Shaping a minibinder against a SnoaL-like protein

The surface this binder covers is mostly the face of a sheet, where greasy side chains sit among polar and charged ones, with helices and loops around its rim. It belongs to a SnoaL-like domain-containing protein from the leotiomyceta fungi. The binder, 81 residues long, meets it mainly with four strands and their connecting loops.

Target sequence: MPIDDFIEVSKTGRRNGDHIMHRENGTLVELNPATGRAVGKMKATITQRFSFEGVECDVECDCRFIMWCAKGPSGWKVHFKRLFYEKDKIVPVDGKNVPEFSADELKPYPYGYRYLGAAQARLGHKIKLDLPTMADDDKFRGMYEAMERWLGGEDIRETLGIPV

Starting binder: GLTPEDLEGSASSEPRPNGRTVSVLFFKEEETEDGTEYYAAMVTYTFEDPDEEFTEEMFQEMAERAVEKIDNGEVELRVRN

A model of the two together, with the target as the first chain:
Amino acid sequence: MPIDDFIEVSKTGRRNGDHIMHRENGTLVELNPATGRAVGKMKATITQRFSFEGVECDVECDCRFIMWCAKGPSGWKVHFKRLFYEKDKIVPVDGKNVPEFSADELKPYPYGYRYLGAAQARLGHKIKLDLPTMADDDKFRGMYEAMERWLGGEDIRETLGIPV
Amino acid sequence: GLTPEDLEGSASSEPRPNGRTVSVLFFKEEETEDGTEYYAAMVTYTFEDPDEEFTEEMFQEMAERAVEKIDNGEVELRVRN
Repeated sequence: MPIDDFIEVSKTGRRNGDHIMHRENGTLVELNPATGRAVGKMKATITQRFSFEGVECDVECDCRFIMWCAKGPSGWKVHFKRLFYEKDKIVPVDGKNVPEFSADELKPYPYGYRYLGAAQARLGHKIKLDLPTMADDDKFRGMYEAMERWLGGEDIRETLGIPV
Repeated sequence: GLTPEDLEGSASSEPRPNGRTVSVLFFKEEETEDGTEYYAAMVTYTFEDPDEEFTEEMFQEMAERAVEKIDNGEVELRVRN
């Protein structure tokens, strides 16, 4: 799919409150004016605080946001995007203690968001289990190749493993 | 100077374990006597509710943040050729 998701901008404001839960670790944009192609890359750490039975922790999940964009007749449009969950960890707030998570609680979730998934599930949230992670080595390696080919003006659907 | 209204981009979303993120890659091209100058920034908002509506106000806030990131040198932009 050359365009995975477009979000139509709503004219009515319905959202208030906190909508940023991450630290940005760096942003790089590569642009090729000759082809009208661009790739945006952002390394970030998703952060969320939890408290279970009086024990506070932070879960920190390293991830990468990648967008492939092209300039068309109506302006710049996103054509492909990927978010990869790389790894996470649970960190004590008091410098010593974290909530106890058993192996059974952690095991359902992929390595890339294991603690984030388990902690949110304990709050009662339904957790998506098929999100992209760095463990999908073929897809991750193809991502780098896709960046270079895209910037050169090529179609990258095969490189990204997208059926034609 | 550069204003939020100078930037163009389109939004896309990616799921989180129990929500979604919305990202916009903003662009501006400016013709000068020495050639075209380029500006770009990527801004991401995170929603804990996957059904939360993405509004024009949020998009405008993201454009304002994009200008701020560009002005502060928080984005590395590499222009080929």

Every structure and outcome here comes from computer modelling, and none has been tested by experiment. Each variant is built on the best design so far, the incumbent, and compared with it. All changes are in the binder.

What does Ser13Tyr do in the first strand? Predicted affinity stays about the same, and the starting design remains the incumbent. Serine touches the target's Ile7 and makes a backbone hydrogen bond to its Lys81, whereas tyrosine only grazes Lys81. A new bond from the backbone of binder Arg16 to target Lys128 may offset those losses.

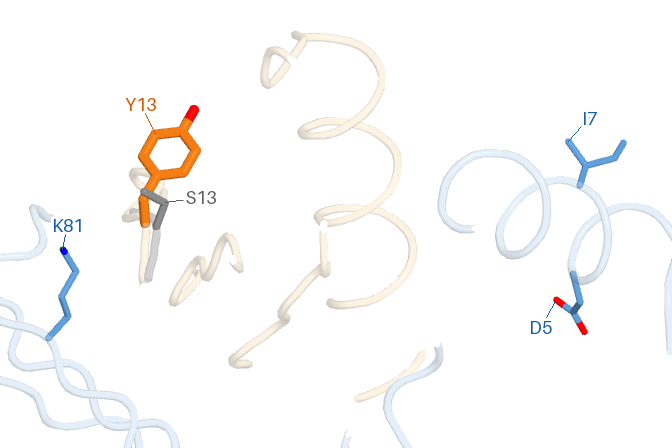
Ser13Tyr near target Asp5, Ile7 and Lys81, with the old side chain gray, the new one orange and target residues blue, as in all the close-ups. In every panel, a dashed line is a polar contact in that particular model; the text counts only contacts that most of the models share.

How do Ser10Ala and Glu56Val fare together? The pair is predicted to stabilize the complex, and this variant becomes the incumbent. In the first strand, Ser10 touches target Phe6 and hydrogen bonds to the backbone of Val78; alanine rests against Trp76 and Lys77 instead. In the helix, Glu56 has a salt bridge to target Lys11 and a backbone bond to target Ser10, while valine finds no steady partner. A methyl group may suit the neighboring tryptophan, but neither change can be credited alone.

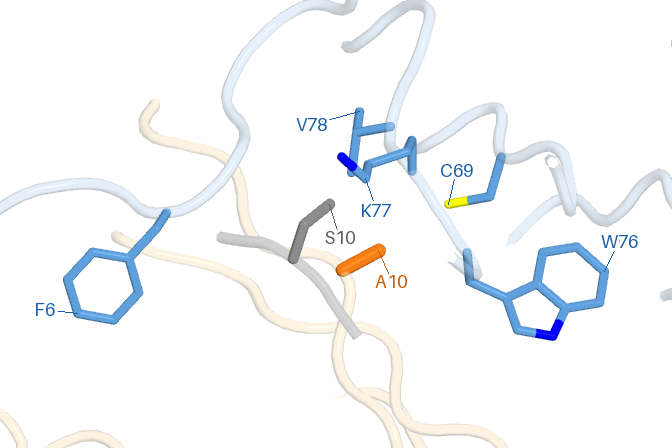
Ser10Ala with target Phe6, Trp76, Lys77 and Val78.

What happens with Leu25Phe, in the second strand? The variant is expected to be a weaker binder, so leucine stays. Leucine lies against the target's Val29, Met67 and Cys69. Phenylalanine trades Val29 for Ala38 and Trp76, while binder Ser13 loses its hold on Ile7 and Lys81. The patch is hydrophobic, but the rigid ring probably fits it less well and nudges the adjacent strand.

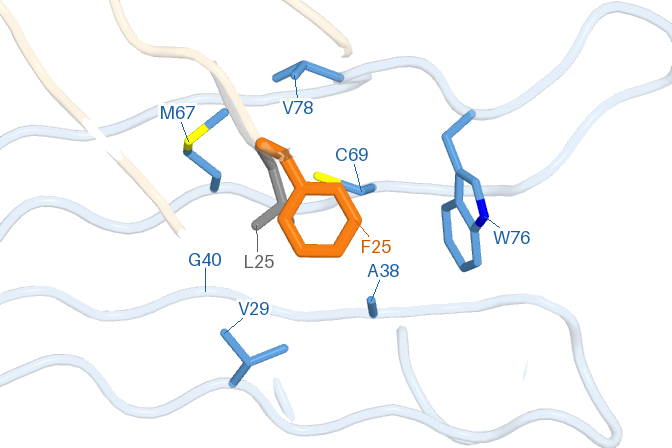
Leu25Phe among target Val29, Ala38, Met67, Cys69 and Trp76.

And Ala10Ile? Predicted affinity decreases sharply, and alanine is kept. Isoleucine retains the target's Trp76 and Lys77 and adds Val78, but the binder's Glu8, Ser13 and Phe27 lose contact with target Gly75, Ile7 and Cys69, respectively. A branched side chain seems too bulky here, gaining a neighbor at the expense of the surrounding fit.

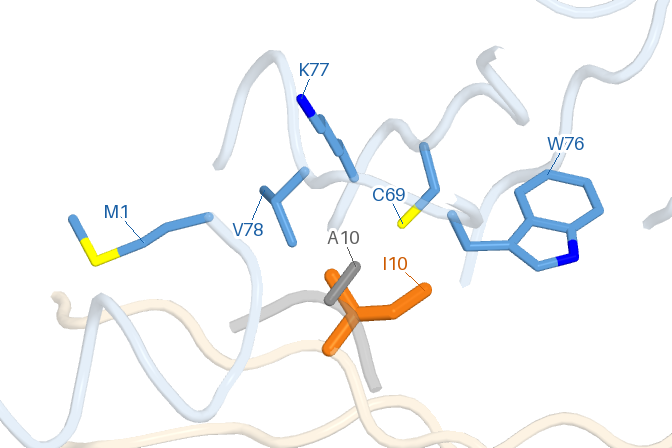
Ala10Ile beside target Trp76, Lys77 and Val78.

What comes of Arg16Thr, in the loop after the first strand? This variant is predicted to bind more tightly and takes over as incumbent. Arginine brushes target residues including Tyr85, Leu116 and Gln120 without settling against any. With threonine, the backbones of both residue 16 and binder Gly19 hydrogen bond to target Lys128. The shorter, uncharged side chain plausibly lets the loop seat itself better.

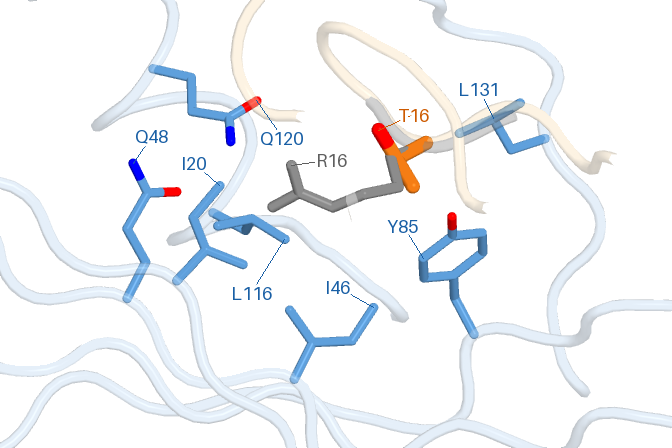
Arg16Thr with target Gln48, Tyr85, Leu116, Gln120 and Leu131.

How does Asn18Ser affect the same loop? Predicted affinity hardly moves, and the incumbent stands. Both side chains lie against the target's Gln120 and His125, and serine adds a hydrogen bond to Gln120. Such a bond may be worth little when water can satisfy the same polar groups.

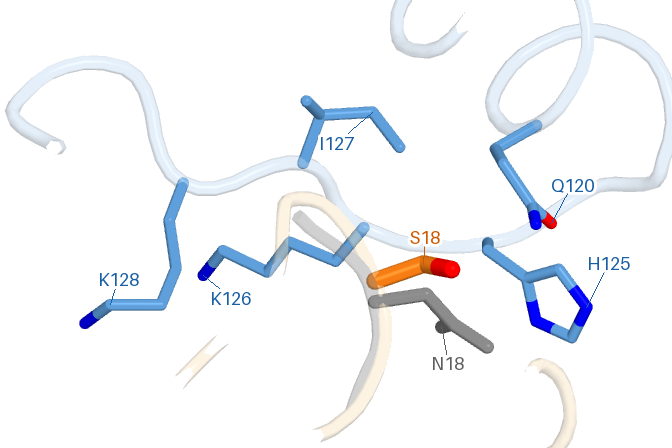
Asn18Ser next to target Gln120 and His125.

What about reversing a charge with Glu76Arg? The change is predicted to be harmless but brings no gain, so it is not kept. Either residue touches target Leu28 and forms backbone hydrogen bonds with Thr27 and Val29. The binder's fourth strand pairs with the target through its main chain here, which likely explains the indifference to charge.

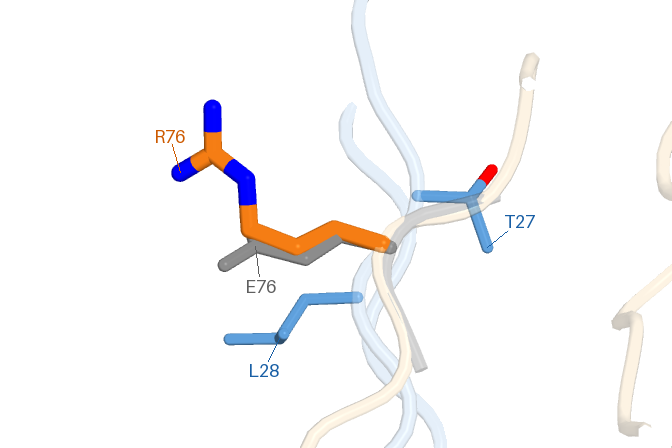
Glu76Arg alongside target Thr27 and Leu28.

What is the effect of combining Thr46Val, Glu48Leu and Thr55Ile? Together they are predicted to destabilize the complex, and all are dropped. At position 46, in the third strand, valine gives up threonine's hydrogen bond to target His22 but touches Ile20, His22 and Ile46. Leu48 meets target Ile20 as glutamate does, and Ile55 loses threonine's faint contact with target Val9. Binder Gly19 also loses its bond to Lys128. Stripping polar groups from this edge may be costly, though no single change can be blamed.

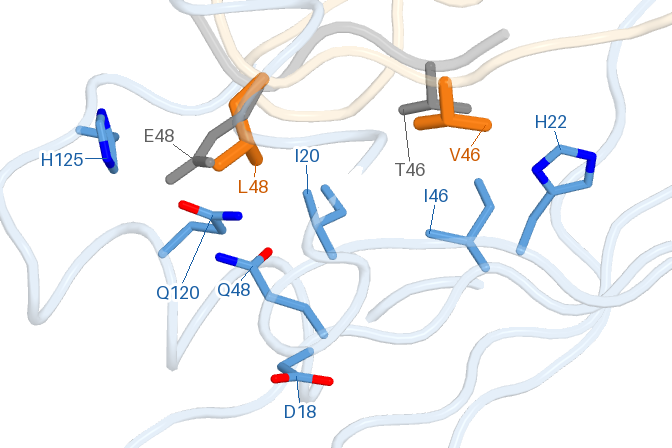
Glu48Leu and Thr46Val near target Ile20, His22, Ile46 and Gln48.

What if Asn18Ser is joined by Val43Asp and Thr44Val? Predicted affinity increases, and all three changes enter the incumbent. Ser18 bonds to target Gln120 through both side chain and backbone. In the third strand, Val44 keeps threonine's contacts with target His22 and Phe65 and adds target Met42, a fitting place for a nonpolar group. Val43 only skims that methionine, while Asp43 sits near the like-charged target Glu24, hardly an obvious benefit. Binder Glu48 also gains a hydrogen bond to His125. Since Asn18Ser alone is neutral, the gain probably needs at least one of the other changes.

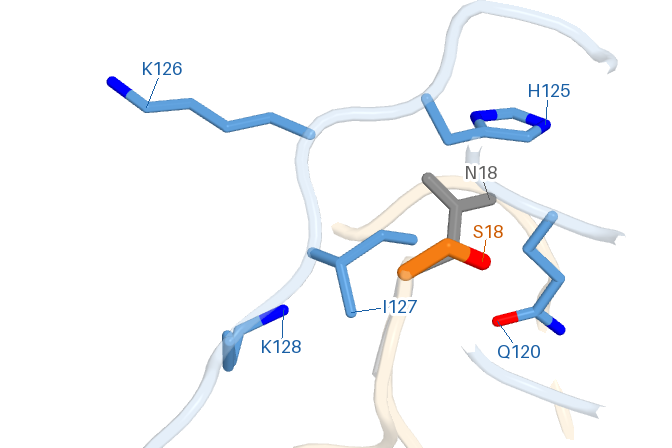
Asn18Ser with target Gln120, His125 and Lys128.

How does Thr46Phe compare? It is expected to be about as strong a binder, so threonine remains. The ring replaces the hydrogen bond to target His22 with contacts to Ile20, His22, Ile46 and Phe65, while binder Glu48 loses its packing against Ile20 and His125. The gains and losses may cancel, and the bond to His22 appears replaceable.

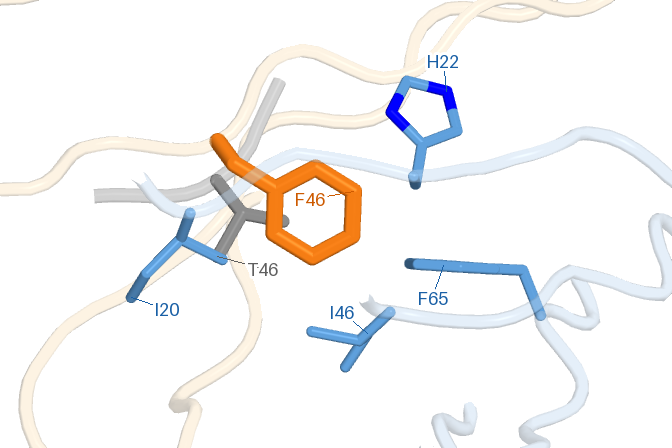
Thr46Phe among target Ile20, His22, Ile46 and Phe65.

What follows from Glu14Phe, Pro17Asp and Phe59Leu? This variant is predicted to bind more weakly and is set aside. Phe14 extends glutamate's contacts with target Lys81 and Leu83 to Phe65, Met67 and Arg82. Pro17 nestles among target Tyr85, Tyr113, Leu116 and Leu131 and shares a backbone bond with Lys128; aspartate exchanges all that for a backbone bond to Gln120. Leu59 loses phenylalanine's contact with target Ile3, and the binder shifts position. Putting a charge in place of the proline is a plausible cause, though it is not tested alone.

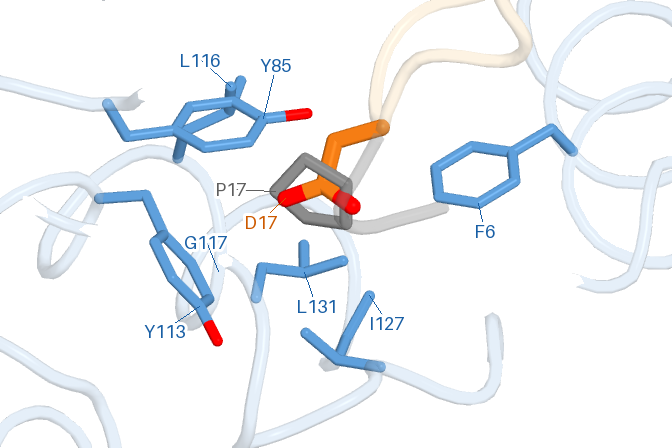
Pro17Asp with target Tyr85, Tyr113, Leu116 and Leu131.

What does a hydroxyl do in Ala11Ser? The change is predicted to be neither helpful nor harmful, and alanine stays. In the first strand, alanine touches target Phe6, whereas serine only just reaches Val78. The contact with Phe6 apparently contributes little.

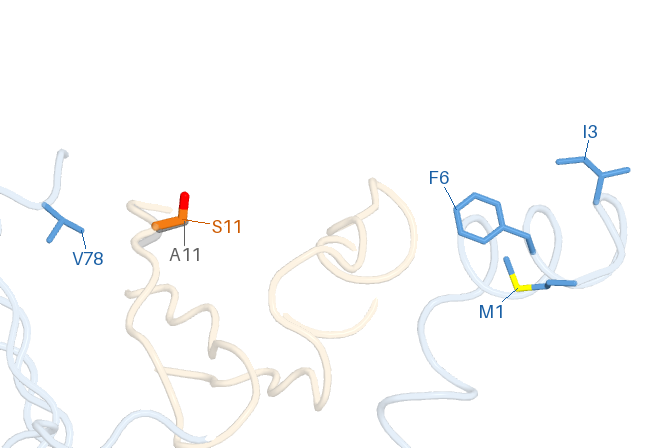
Ala11Ser near target Phe6 and Val78.

How do Glu14Phe and Thr46Phe behave as a pair? Predicted affinity is essentially unchanged, and the incumbent holds. Both rings reach target Phe65, with Phe14 again adding Met67 and Arg82, while binder Glu48 loses Ile20 and its bond to target Gln48. More aromatic contact brings no net gain. Because Phe14 is tolerated here, suspicion for the earlier decrease falls more on Pro17Asp or Phe59Leu.

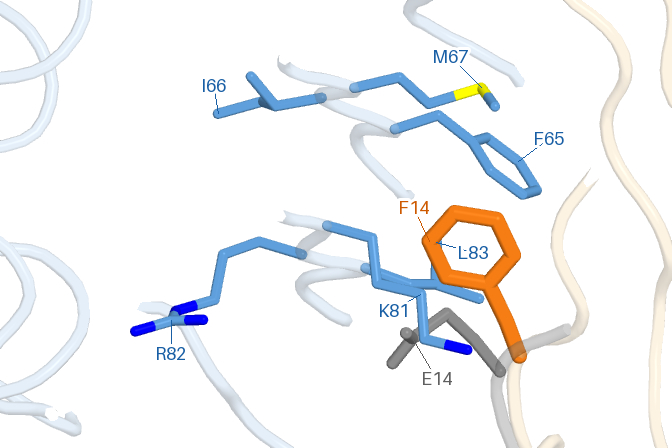
Glu14Phe beside target Phe65, Met67, Lys81, Arg82 and Leu83.

And Thr46Phe with Glu74Leu? The complex is predicted to be about equally stable, so neither is adopted. Phe46 again spreads over target Ile20, His22, Ile46 and Phe65, while binder Glu48 loses its bonds to Gln48 and His125. Loop position 74 scarcely meets target Thr27 as either residue, so leucine seems to have little to grip.

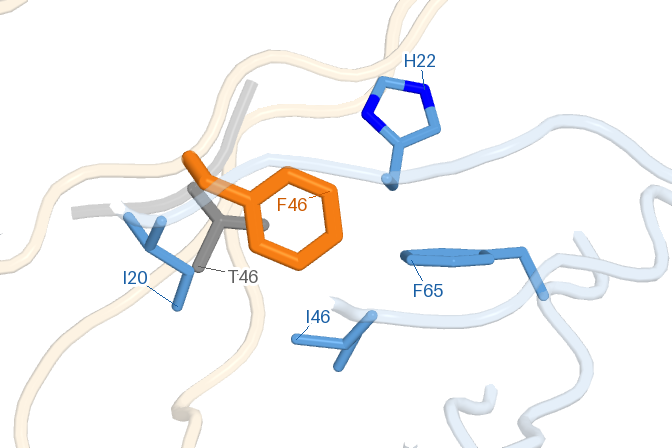
Thr46Phe facing target Ile20, His22, Ile46 and Phe65.

What does shortening a side chain with Glu48Asp do? It is predicted to be harmless, with no advantage, and glutamate is retained. Aspartate preserves the contacts with target Ile20 and His125 and the hydrogen bonds to Gln48 and His125, adding a backbone bond to His125. Either acid appears able to reach these partners.

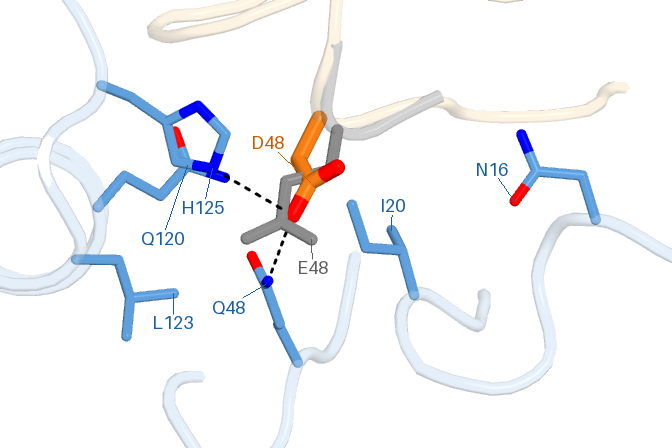
Glu48Asp with target Ile20, Gln48 and His125.

What results from Ser13Glu, Thr21Ala and Met58Asp? Predicted affinity stays level, leaving the incumbent in place. Glu13 keeps the backbone bond to target Lys81, and Ala21 touches Phe65 as threonine does. In the helix, Asp58 swaps methionine's contact with target Arg15 for a salt bridge to Arg14. Binder Glu48 loses its bonds to Gln48 and His125, which may cancel any benefit.

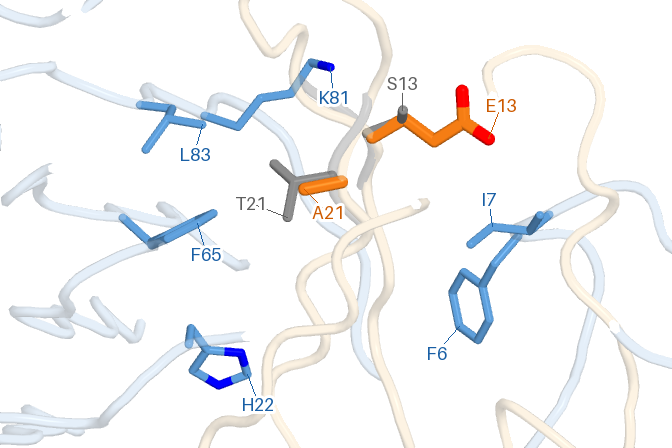
Ser13Glu and Thr21Ala near target Phe65 and Lys81.

The best design overall carries Ser10Ala, Arg16Thr, Asn18Ser, Val43Asp, Thr44Val and Glu56Val. It is expected to be a much stronger binder than the starting design, and its interface is modelled with confidence.

Final binder: GLTPEDLEGAASSEPTPSGRTVSVLFFKEEETEDGTEYYAAMDVYTFEDPDEEFTVEMFQEMAERAVEKIDNGEVELRVRN

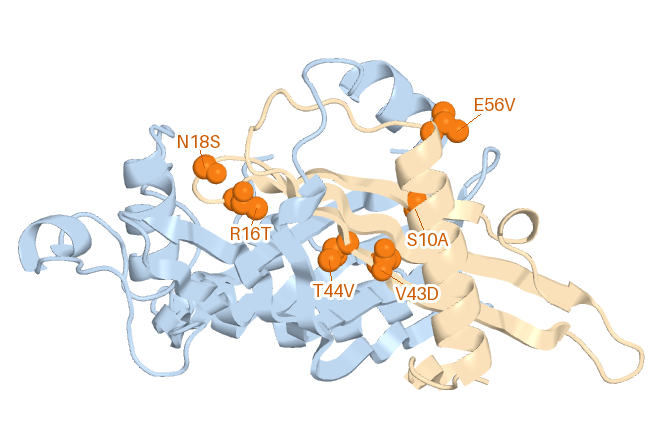
The whole final complex, with the target pale blue, the binder pale orange and side chains that differ from the start as orange spheres.

What does this target want from a binder? The predictions favor a closely fitted hydrophobic center: binder Leu25, Phe27, Met42 and Val44 cover the target's Val29, Ala38, Met42, Phe65, Met67 and Cys69. At one edge, binder residues 76, 78 and 80 pair through their backbones with target Thr27, Val29 and Leu31, and Arg80 forms salt bridges to Glu30 and Glu148, though most of these positions go untested. At the other, the favored loop has threonine at 16, proline at 17 among target Tyr85, Tyr113, Leu116 and Leu131, and a small polar residue at 18 beside Gln120. Position 10 does best small, and either acid serves at 48.

The predictions argue against branched bulk at 10, an aromatic ring at 25 and arginine at 16. Less certainly, since the changes come in groups, they discourage a charge at 17 and making 46, 48 and 55 all greasy. Positions 11, 13, 14, 46 and 76 tolerate the replacements in the neutral variants, but extra contacts alone do not raise predicted affinity, so a new side chain is best judged by what happens to its neighbors as well.